# Antibody Fv variants against basic blue protein

The target is basic blue protein from Malvaceae.

Target sequence: MRRRAIIMVILMVLQFGAIHSKPTTYMVGDEDGWDSGLDMEGWTKGKTFHAGDFLVFTYDGQQFDVAVVNQTGHDSCSLNEGAKVFHSGNDKIQLAFGANYFIDTVADLCAAGMKMAINATAPPPSV

Starting Fv, numbered sequentially along its heavy and light chains: VH: QVQLVQSGAEVKKPGASVKVSCKAFGYTSTISVIHWVRQAPGQGLEWVGWINPKSGKINYAQKFQGRVTMTRDTSISTAYMELSRLRSDDTAVYYCARRRIGILQLDIWGQGTMVTVSS VL: DIQMTQSPSSVSASVGDRVTIACRASESIGSRLNWYQQRPGKAPQLLIYAASNLESGVPSRFSGSGSGTDFTLTINSLQPEDFATYYCQQAWWLSWTFGGGTKLEIK

Modelled complex:
């Protein structure tokens, strides 16, 4: 009974882990990072993002930041209730299923294009 | 060792245009935004605008909107600033300076290009 | 645009003196302020970034302080090479603006 229960839990954990491919980690802006001078929306083009993937934001934390916002926050370059703000200069943020929105909290930087909208779909099955 | 080398001095008549070049040497894979800053004789520094040479993204100072055009040629690592409809008060040294992506300061400056506008 | 006001416009000082230069922004810019030194006939050079950080190779006699709207550059124990013009510059708005400059002259 106990050995079979442990084996069943292990198999369920292994089976669950084998259903989906490993998360992909993206360096935002590639080697260029997160900046007001980059085409951040252009960086997202041609990429397929899945829930559970990671984005890494690299920047000077004394001069820039990253906020996870909702659509209203993204479109208006403002912090919504429940927004999470990061200042470390090297932030690894996991994508949620569906729409994900990122801004710099400084309105002028955000309005100039330091913002991204990413739709993350379900992870593909393992082959 | 990144270095910015600018084109030589120019003398222009009012109403003409000038195009200044800024060539980067020792360029790394780290992208840089090129800013243009001018200084009239005996005066302070005045920001003209910037261009990201990789993407072509631009931002111009309001004062120069409609008269300035910033372009680039990535094949020769060169940025350009063109100022049209020149006036005598456009007489200045024009500097290019780089900003590395990820920071908000101008750490490397070109030697400057004197543009003289006179009849 | 954010206006940057430097004071004084010029200072006469001797080698060994302490000099303080002020810079005021028309609205809060956090710590997004840079200082540049320009020697006669030369391009400007970055001195201090983000209000208080010395650029690599800048002597420790230079220091910057302030946040919000009021900023200060201080030079302790002036050296002959410090006689130059100093500019503050805001990096808060993408439409960058410089202060009017402070010319530091030998007495």
């Amino acid at each position: 009974m106990r050995r079979r229960a442990i084996i069943m839990v292990i198999l369920m954990v292994l089976q669950f882990g084998a259903i989906h491919s490993k998360p992909t980690t993206y360096m935002v802006g590639d080697e260029d990072g997160w900046d007001s001078g980059l085409d951040m929306e252009g960086w997202t083009k041609g990429k397929t993002f899945h829930a559970g993937d990671f984005l890494v934001f690299t920047y000077d934390g004394q001069q820039f930041d990253v906020a996870v916002v909702n659509q209203t926050g993204h479109d208006s370059c403002s912090l919504n209730e429940g927004a999470k703000v990061f200042h470390s200069g090297n932030d690894k943020i996991q994508l949620a299923f569906g729409a994900n929105y990122f801004i710099d909290t400084v309105a002028d930087l955000c309005a100039a294009g330091m913002k991204m909208a990413i739709n993350a779909t379900a992870p593909p099955p393992s082959v | 060792q990144v270095q910015l080398v600018q084109s030589g001095a120019e003398v222009k008549k009012p109403g003409a245009s000038v195009k200044v070049s800024c060539k980067a040497f020792g360029y790394t894979s780290t992208i840089s935004v090129i800013h243009w800053v001018r200084q009239a004789p005996g005066q302070g520094l005045e920001w003209v605008g910037w261009i990201n040479p990789k993407s072509g993204k631009i931002n111009y100072a309001q004062k120069f909107q409609g008269r300035v055009t910033m372009t680039r040629d990535t094949s020769i690592s060169t940025a350009y600033m063109e100022l049209s409809r020149l006036r005598s008060d456009d007489t200045a040294v024009y500097y290019c300076a780089r900003r590395r992506i990820g920071i908000l300061q101008l750490d490397i400056w070109g030697q400057g290009t004197m543009v003289t506008v006179s009849s | 645009d954010i206006q940057m006001t430097q004071s004084p416009s010029s200072v006469s000082a001797s080698v060994g003196d302490r000099v303080t230069i002020a810079c005021r922004a028309s609205e809060s810019i956090g710590s997004r302020l840079n200082w540049y030194q320009q020697r006669p006939g030369k391009a400007p050079q970055l001195l201090i970034y983000a209000a208080s950080n010395l650029e690599s190779g800048v002597p420790s006699r230079f220091s910057g302080s302030g946040s919000g709207t009021d900023f200060t550059l201080t030079i302790n124990s002036l050296q002959p090479e410090d006689f130059a013009t100093y500019y503050c510059q805001q990096a808060w708005w993408l439409s960058w603006t410089f202060g009017g400059g402070t010319k530091l002259e030998i007495k």

Every structure and binding effect described here is predicted by computation, not measured.

## Design 1

With asparagine in place of heavy Ser55 and phenylalanine in place of heavy Gly102, the design ranks far worse than the starting Fv, which remains the reference (the best design so far). Ser55, in CDR-H2, only grazes target Gly37, while the Gly102 backbone, in CDR-H3, hydrogen-bonds to target Asp35 and the Asp60 backbone. The variant has no reliable pose. A bulky ring may disturb this close backbone approach, but the two edits cannot be separated.

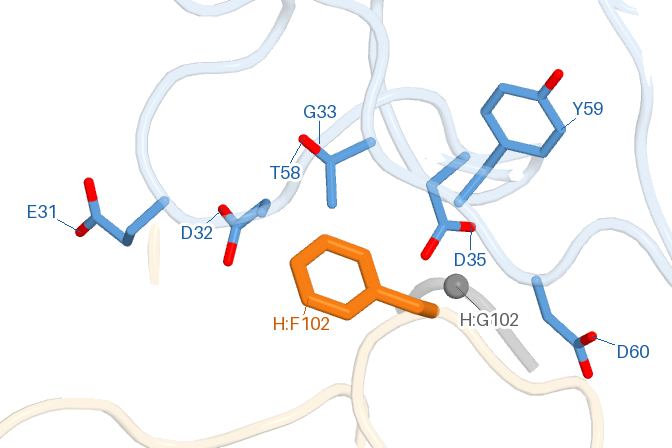
Phenylalanine (new side chain, orange) in place of heavy Gly102 (old, gray), with target residues including Asp35 and Asp60 in blue. Throughout, dashed lines are the polar contacts of just the one model drawn; the text counts only contacts that most of the models share.

## Design 2

Arginine in place of heavy Ile101 makes the Fv less likely to bind, by the model, and is dropped. This CDR-H3 isoleucine rests against target Asp32, Asp35, Gly37 and Leu38. Arginine might seem suited to the aspartates, yet the variant cannot be placed with confidence, suggesting that nonpolar packing matters more here than complementary charge.

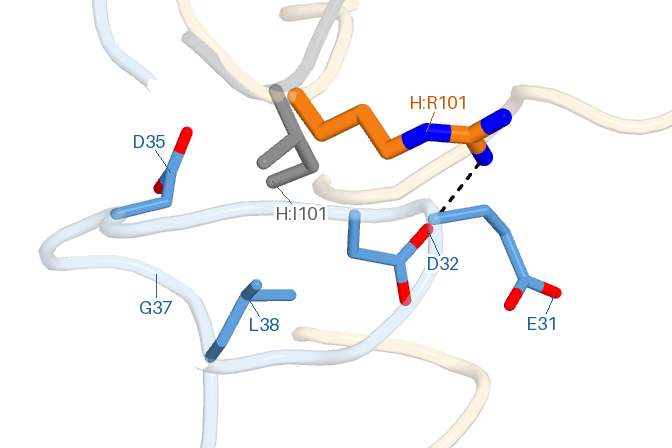
Arginine in place of heavy Ile101, with target Asp32, Asp35, Gly37 and Leu38.

## Design 3

Histidine in place of heavy Ile31, together with arginine in place of light Trp93, ranks far better and gives a new reference. In CDR-H1, Ile31 merely lies against target Asp32, whereas histidine hydrogen-bonds to it and touches Glu31. In CDR-L3, arginine keeps tryptophan's contact with target Asp108 and adds a salt bridge. Both edits offer polar partners to acidic residues, and neither can be credited alone.

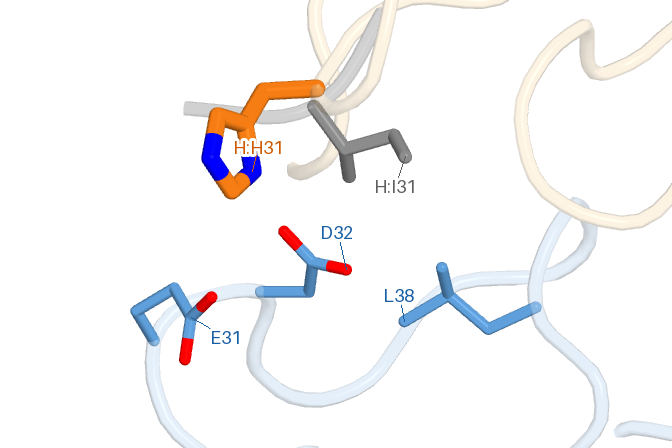
Histidine in place of heavy Ile31, with target Glu31, Asp32 and Leu38.

## Design 4

Glycine in place of light Ala50 and aspartate in place of light Arg93 rank far worse, so the reference stands. Ala50, in CDR-L2, touches target Gln62, and Arg93 pairs with target Asp108. The variant's pose is uncertain, but aspartate could repel Asp108, and glycine removes a small packing surface.

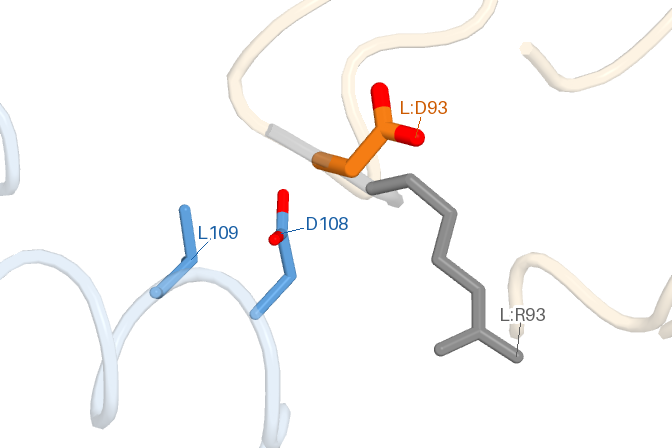
Aspartate in place of light Arg93, with target Asp108 and Leu109.

## Design 5

The model rates binding less likely with phenylalanine in place of heavy Gly102 and isoleucine in place of light Leu94, and neither is kept. Phe102 retains the bond to target Asp35 and reaches Asp32, Gly33, Thr58 and Tyr59, but loses the backbone bond to Asp60. In CDR-L3, Ile94 still meets target Asp108 and Ala112 but no longer Leu109. The added packing apparently fails to offset the losses.

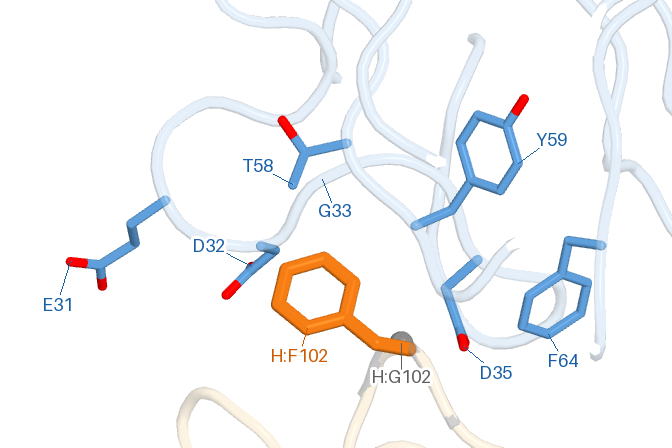
Phenylalanine in place of heavy Gly102, with target Asp32, Gly33, Asp35, Thr58 and Tyr59.

## Design 6

Phenylalanine in place of heavy Ile101 ranks better and joins the reference. The isoleucine it replaces contacts target Asp32, Asp35 and Leu38, and the ring covers Gly37 as well, probably fitting this loop more fully. Elsewhere, the light Leu94 backbone gains a hydrogen bond to target Asp108, while heavy Lys54 loses its salt bridge to target Asp32.

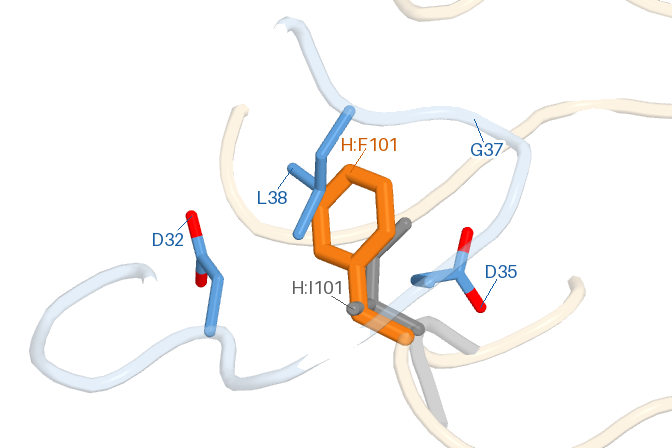
Phenylalanine in place of heavy Ile101, with target Asp32, Asp35, Gly37 and Leu38.

## Design 7

With glutamate in place of light Tyr49, predicted binding is far less likely, so tyrosine stays. This framework residue only brushes target Asp60 and Gln63. Glutamate brings a negative charge close to Asp60, making repulsion the likely cost.

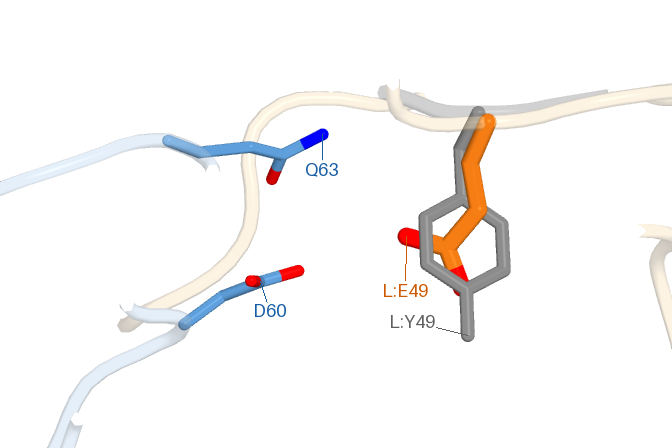
Glutamate in place of light Tyr49, with target Asp60 and Gln63.

## Design 8

Leucine in place of heavy Gly102 and tyrosine in place of light Arg32 rank far worse and are discarded. Leucine keeps the bond to target Asp35 and touches Asp32, but gives up the Asp60 backbone bond. In CDR-L1, tyrosine preserves arginine's contacts with target Gln63 and trades the Asp65 salt bridge for hydrogen bonds and packing with Asp60 and Gln62. Meanwhile, heavy Leu104 and Gln105 lose their bonds to target Gln63, and Leu104 leaves target Phe64, suggesting that CDR-H3 is partly unseated.

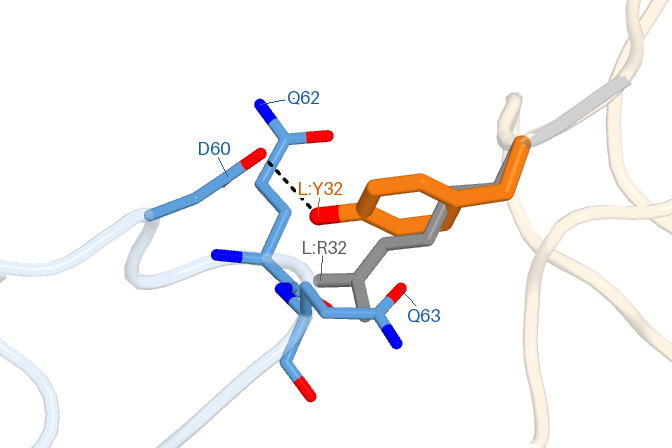
Tyrosine in place of light Arg32, with target Asp60, Gln62 and Gln63 and the old binder overlaid on the new pose.

## Design 9

An Fv with asparagine in place of heavy Phe101 and phenylalanine in place of heavy Leu104 is far less likely to bind, by the model, and is set aside. The broad packing of Phe101 shrinks to a glancing contact with target Asp35. Phe104 still lies against target Gln63 but lacks leucine's backbone bond to it and its contact with Phe64. Either loss could account for the result.

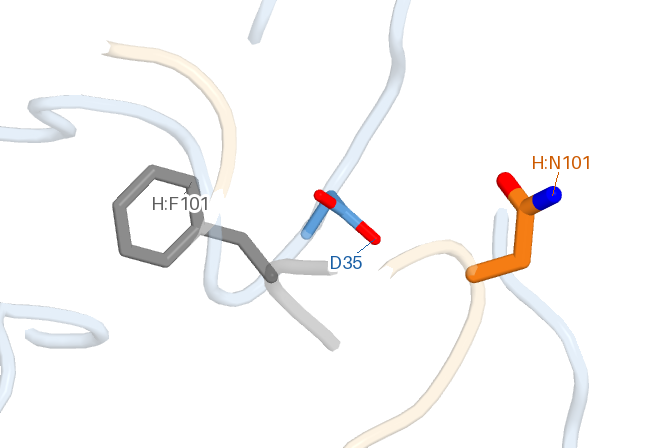
Asparagine in place of heavy Phe101, with target Asp35 and the old binder overlaid on the new pose.

## Design 10

Glutamine in place of heavy Arg99 and leucine in place of light Arg93 rank far worse, leaving the reference unchanged. In that reference, Arg99 of CDR-H3 forms a salt bridge with target Asp35, while Arg93 now only rests against target Asp108. Losing the bridge is a plausible cause, although no dependable pose emerges to support it.

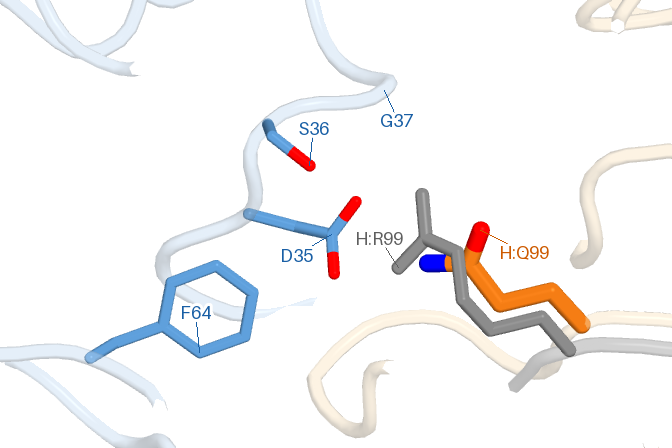
Glutamine in place of heavy Arg99, with target Asp35, Ser36, Gly37 and Phe64.

## Design 11

Leucine in place of light Arg32 ranks worse, so arginine remains. Leucine still touches target Gln63 but cannot reproduce the hydrogen bond to its backbone or the salt bridge to Asp65. Light Leu94 also loses contact with target Leu109. Packing alone seems a poor substitute for arginine's polar interactions.

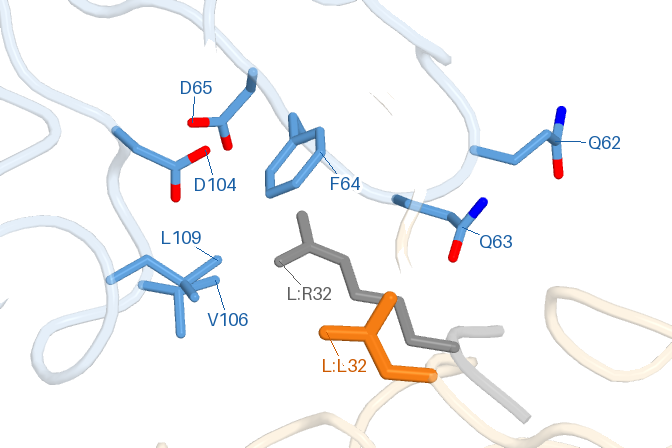
Leucine in place of light Arg32, with target Gln63, Asp65 and Val106.

## Design 12

Binding becomes far less likely in the model with methionine in place of heavy Phe101 and proline in place of heavy Leu104, and both are dropped. No trustworthy pose shows why. Flexible methionine may cover the target's Asp32–Leu38 loop less well than the ring. Proline restricts the backbone and lacks an amide hydrogen, which could disrupt leucine's former contacts with target Gln63 and Phe64.

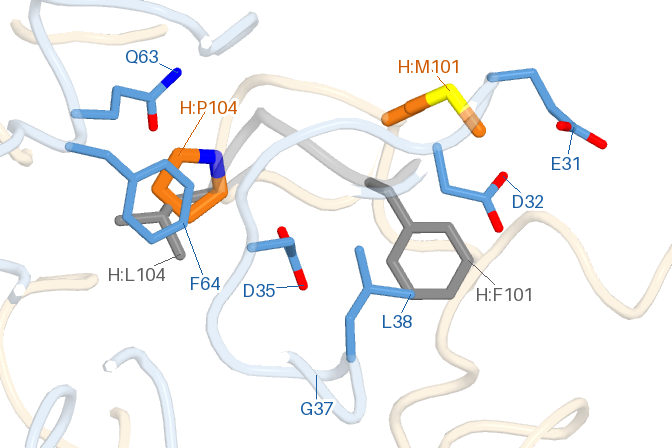
Methionine in place of heavy Phe101 and proline in place of heavy Leu104, overlaid on the earlier pose with target Asp35, Leu38, Gln63 and Phe64.

## Design 13

Isoleucine in place of heavy Gly102 and threonine in place of light Asn53 rank worse, and the reference holds. Isoleucine keeps both of glycine's backbone bonds and adds packing against target Gly33, Thr58 and Tyr59, while heavy His31 gains a bond to target Glu31. In CDR-L2, however, threonine loses asparagine's hydrogen bond to target Gln62. That loss, or strain at heavy 102 that contacts do not reveal, may outweigh the gains.

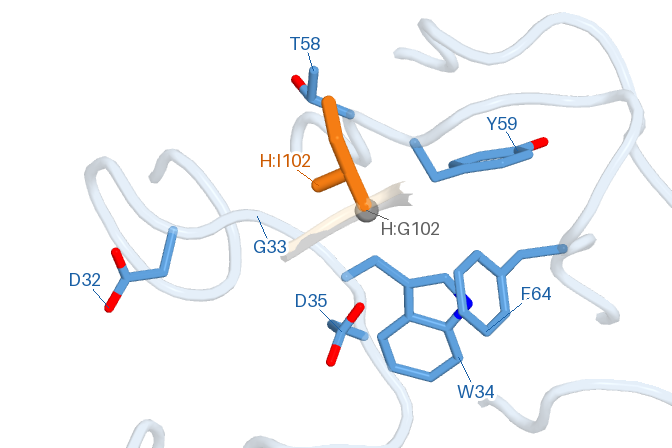
Isoleucine in place of heavy Gly102, with target Gly33, Asp35, Thr58 and Tyr59.

## Design 14

With histidine in place of heavy Arg100 and threonine in place of heavy Gly102, the design ranks far worse and is not retained. Arg100 only skims target Asp35, whereas Gly102 bonds to both Asp35 and Asp60. The variant's placement is unresolved, so reduced positive charge and a stiffer CDR-H3 are only possible explanations.

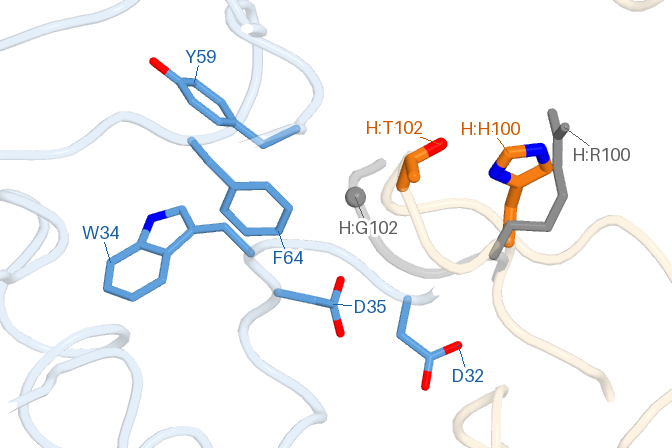
Histidine in place of heavy Arg100 and threonine in place of heavy Gly102, with target Asp32, Trp34, Asp35 and Tyr59.

## Design 15

Histidine in place of heavy Gln105 and glycine in place of light Arg93 make binding more likely, by the model, and both enter the reference. Histidine preserves glutamine's hydrogen bond from CDR-H3 to target Gln63. Glycine exchanges packing against target Asp108 for faint contacts with Val106, Asp108 and Leu109, and heavy Phe101 loses touch with target Gly37. These contacts do not explain the improvement.

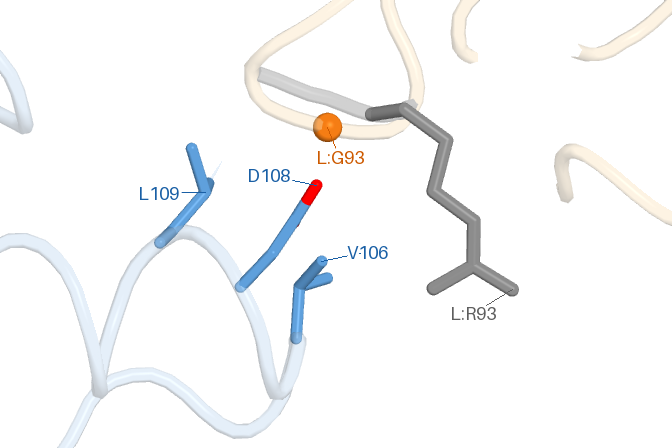
Glycine in place of light Arg93, with target Val106, Asp108 and Leu109.

## Design 16

Serine in place of heavy Arg99 and phenylalanine in place of light Tyr49 rank far worse and are not carried forward. Serine loses the salt bridge to target Asp35 and makes no stable contact, while phenylalanine, like tyrosine, just grazes target Asp60 and Gln63. Heavy His31 gains a hydrogen bond to target Glu31 and heavy Lys54 a salt bridge to target Asp32, but heavy Lys57 loses its bond to the target Leu38 backbone. As in Design 10, removing Arg99 is the likelier cause.

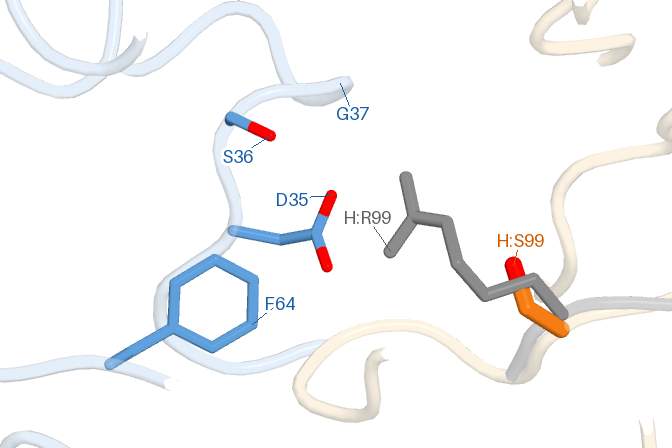
Serine in place of heavy Arg99, with target Asp35, Ser36, Gly37 and Phe64.

## What the predictions favor

Design 15 is the best overall and ranks far better than the start. It differs by heavy His31, Phe101 and His105 and light Gly93.

Its sequence: VH: QVQLVQSGAEVKKPGASVKVSCKAFGYTSTHSVIHWVRQAPGQGLEWVGWINPKSGKINYAQKFQGRVTMTRDTSISTAYMELSRLRSDDTAVYYCARRRFGILHLDIWGQGTMVTVSS VL: DIQMTQSPSSVSASVGDRVTIACRASESIGSRLNWYQQRPGKAPQLLIYAASNLESGVPSRFSGSGSGTDFTLTINSLQPEDFATYYCQQAWGLSWTFGGGTKLEIK

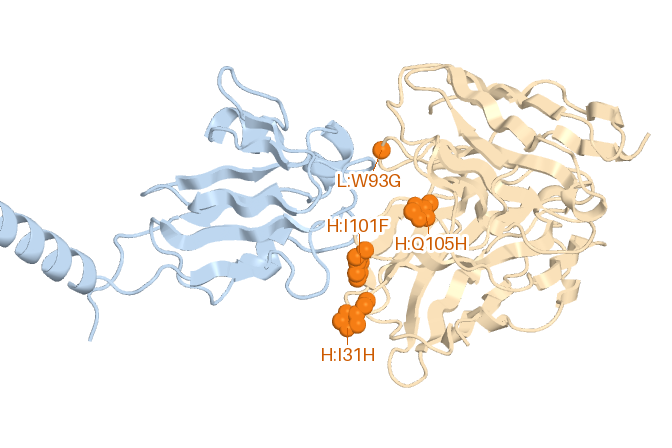
The final complex, with the target pale blue, the binder pale orange and side chains that differ from the start as orange spheres.

At the target's acidic Glu31–Leu38 loop, the predictions favor arginine at heavy 99 to pair with Asp35, and phenylalanine at heavy 101, the only improvement isolated by a single edit. Histidine at heavy 31 offers target Asp32 a hydrogen bond, and the unedited heavy Trp50, Asn52 and Lys57 gather around target Gly37. Glycine appears preferable at heavy 102, although every replacement comes with a second edit.

Around target Gln62–Asp65, the model favors hydrogen-bonding side chains at light Arg32, light Asn53 and heavy His105, with heavy Leu104 supplying nonpolar packing and a backbone bond. Light Trp92 and Leu94 provide hydrophobic cover for the target's Val106–Ala112 stretch, while light 93 needs no large side chain.

The predictions argue against acidic residues near target Asp60 and probably Asp108, against polar residues at heavy 101 or bulk at heavy 102, and against giving up heavy Arg99 or light Arg32.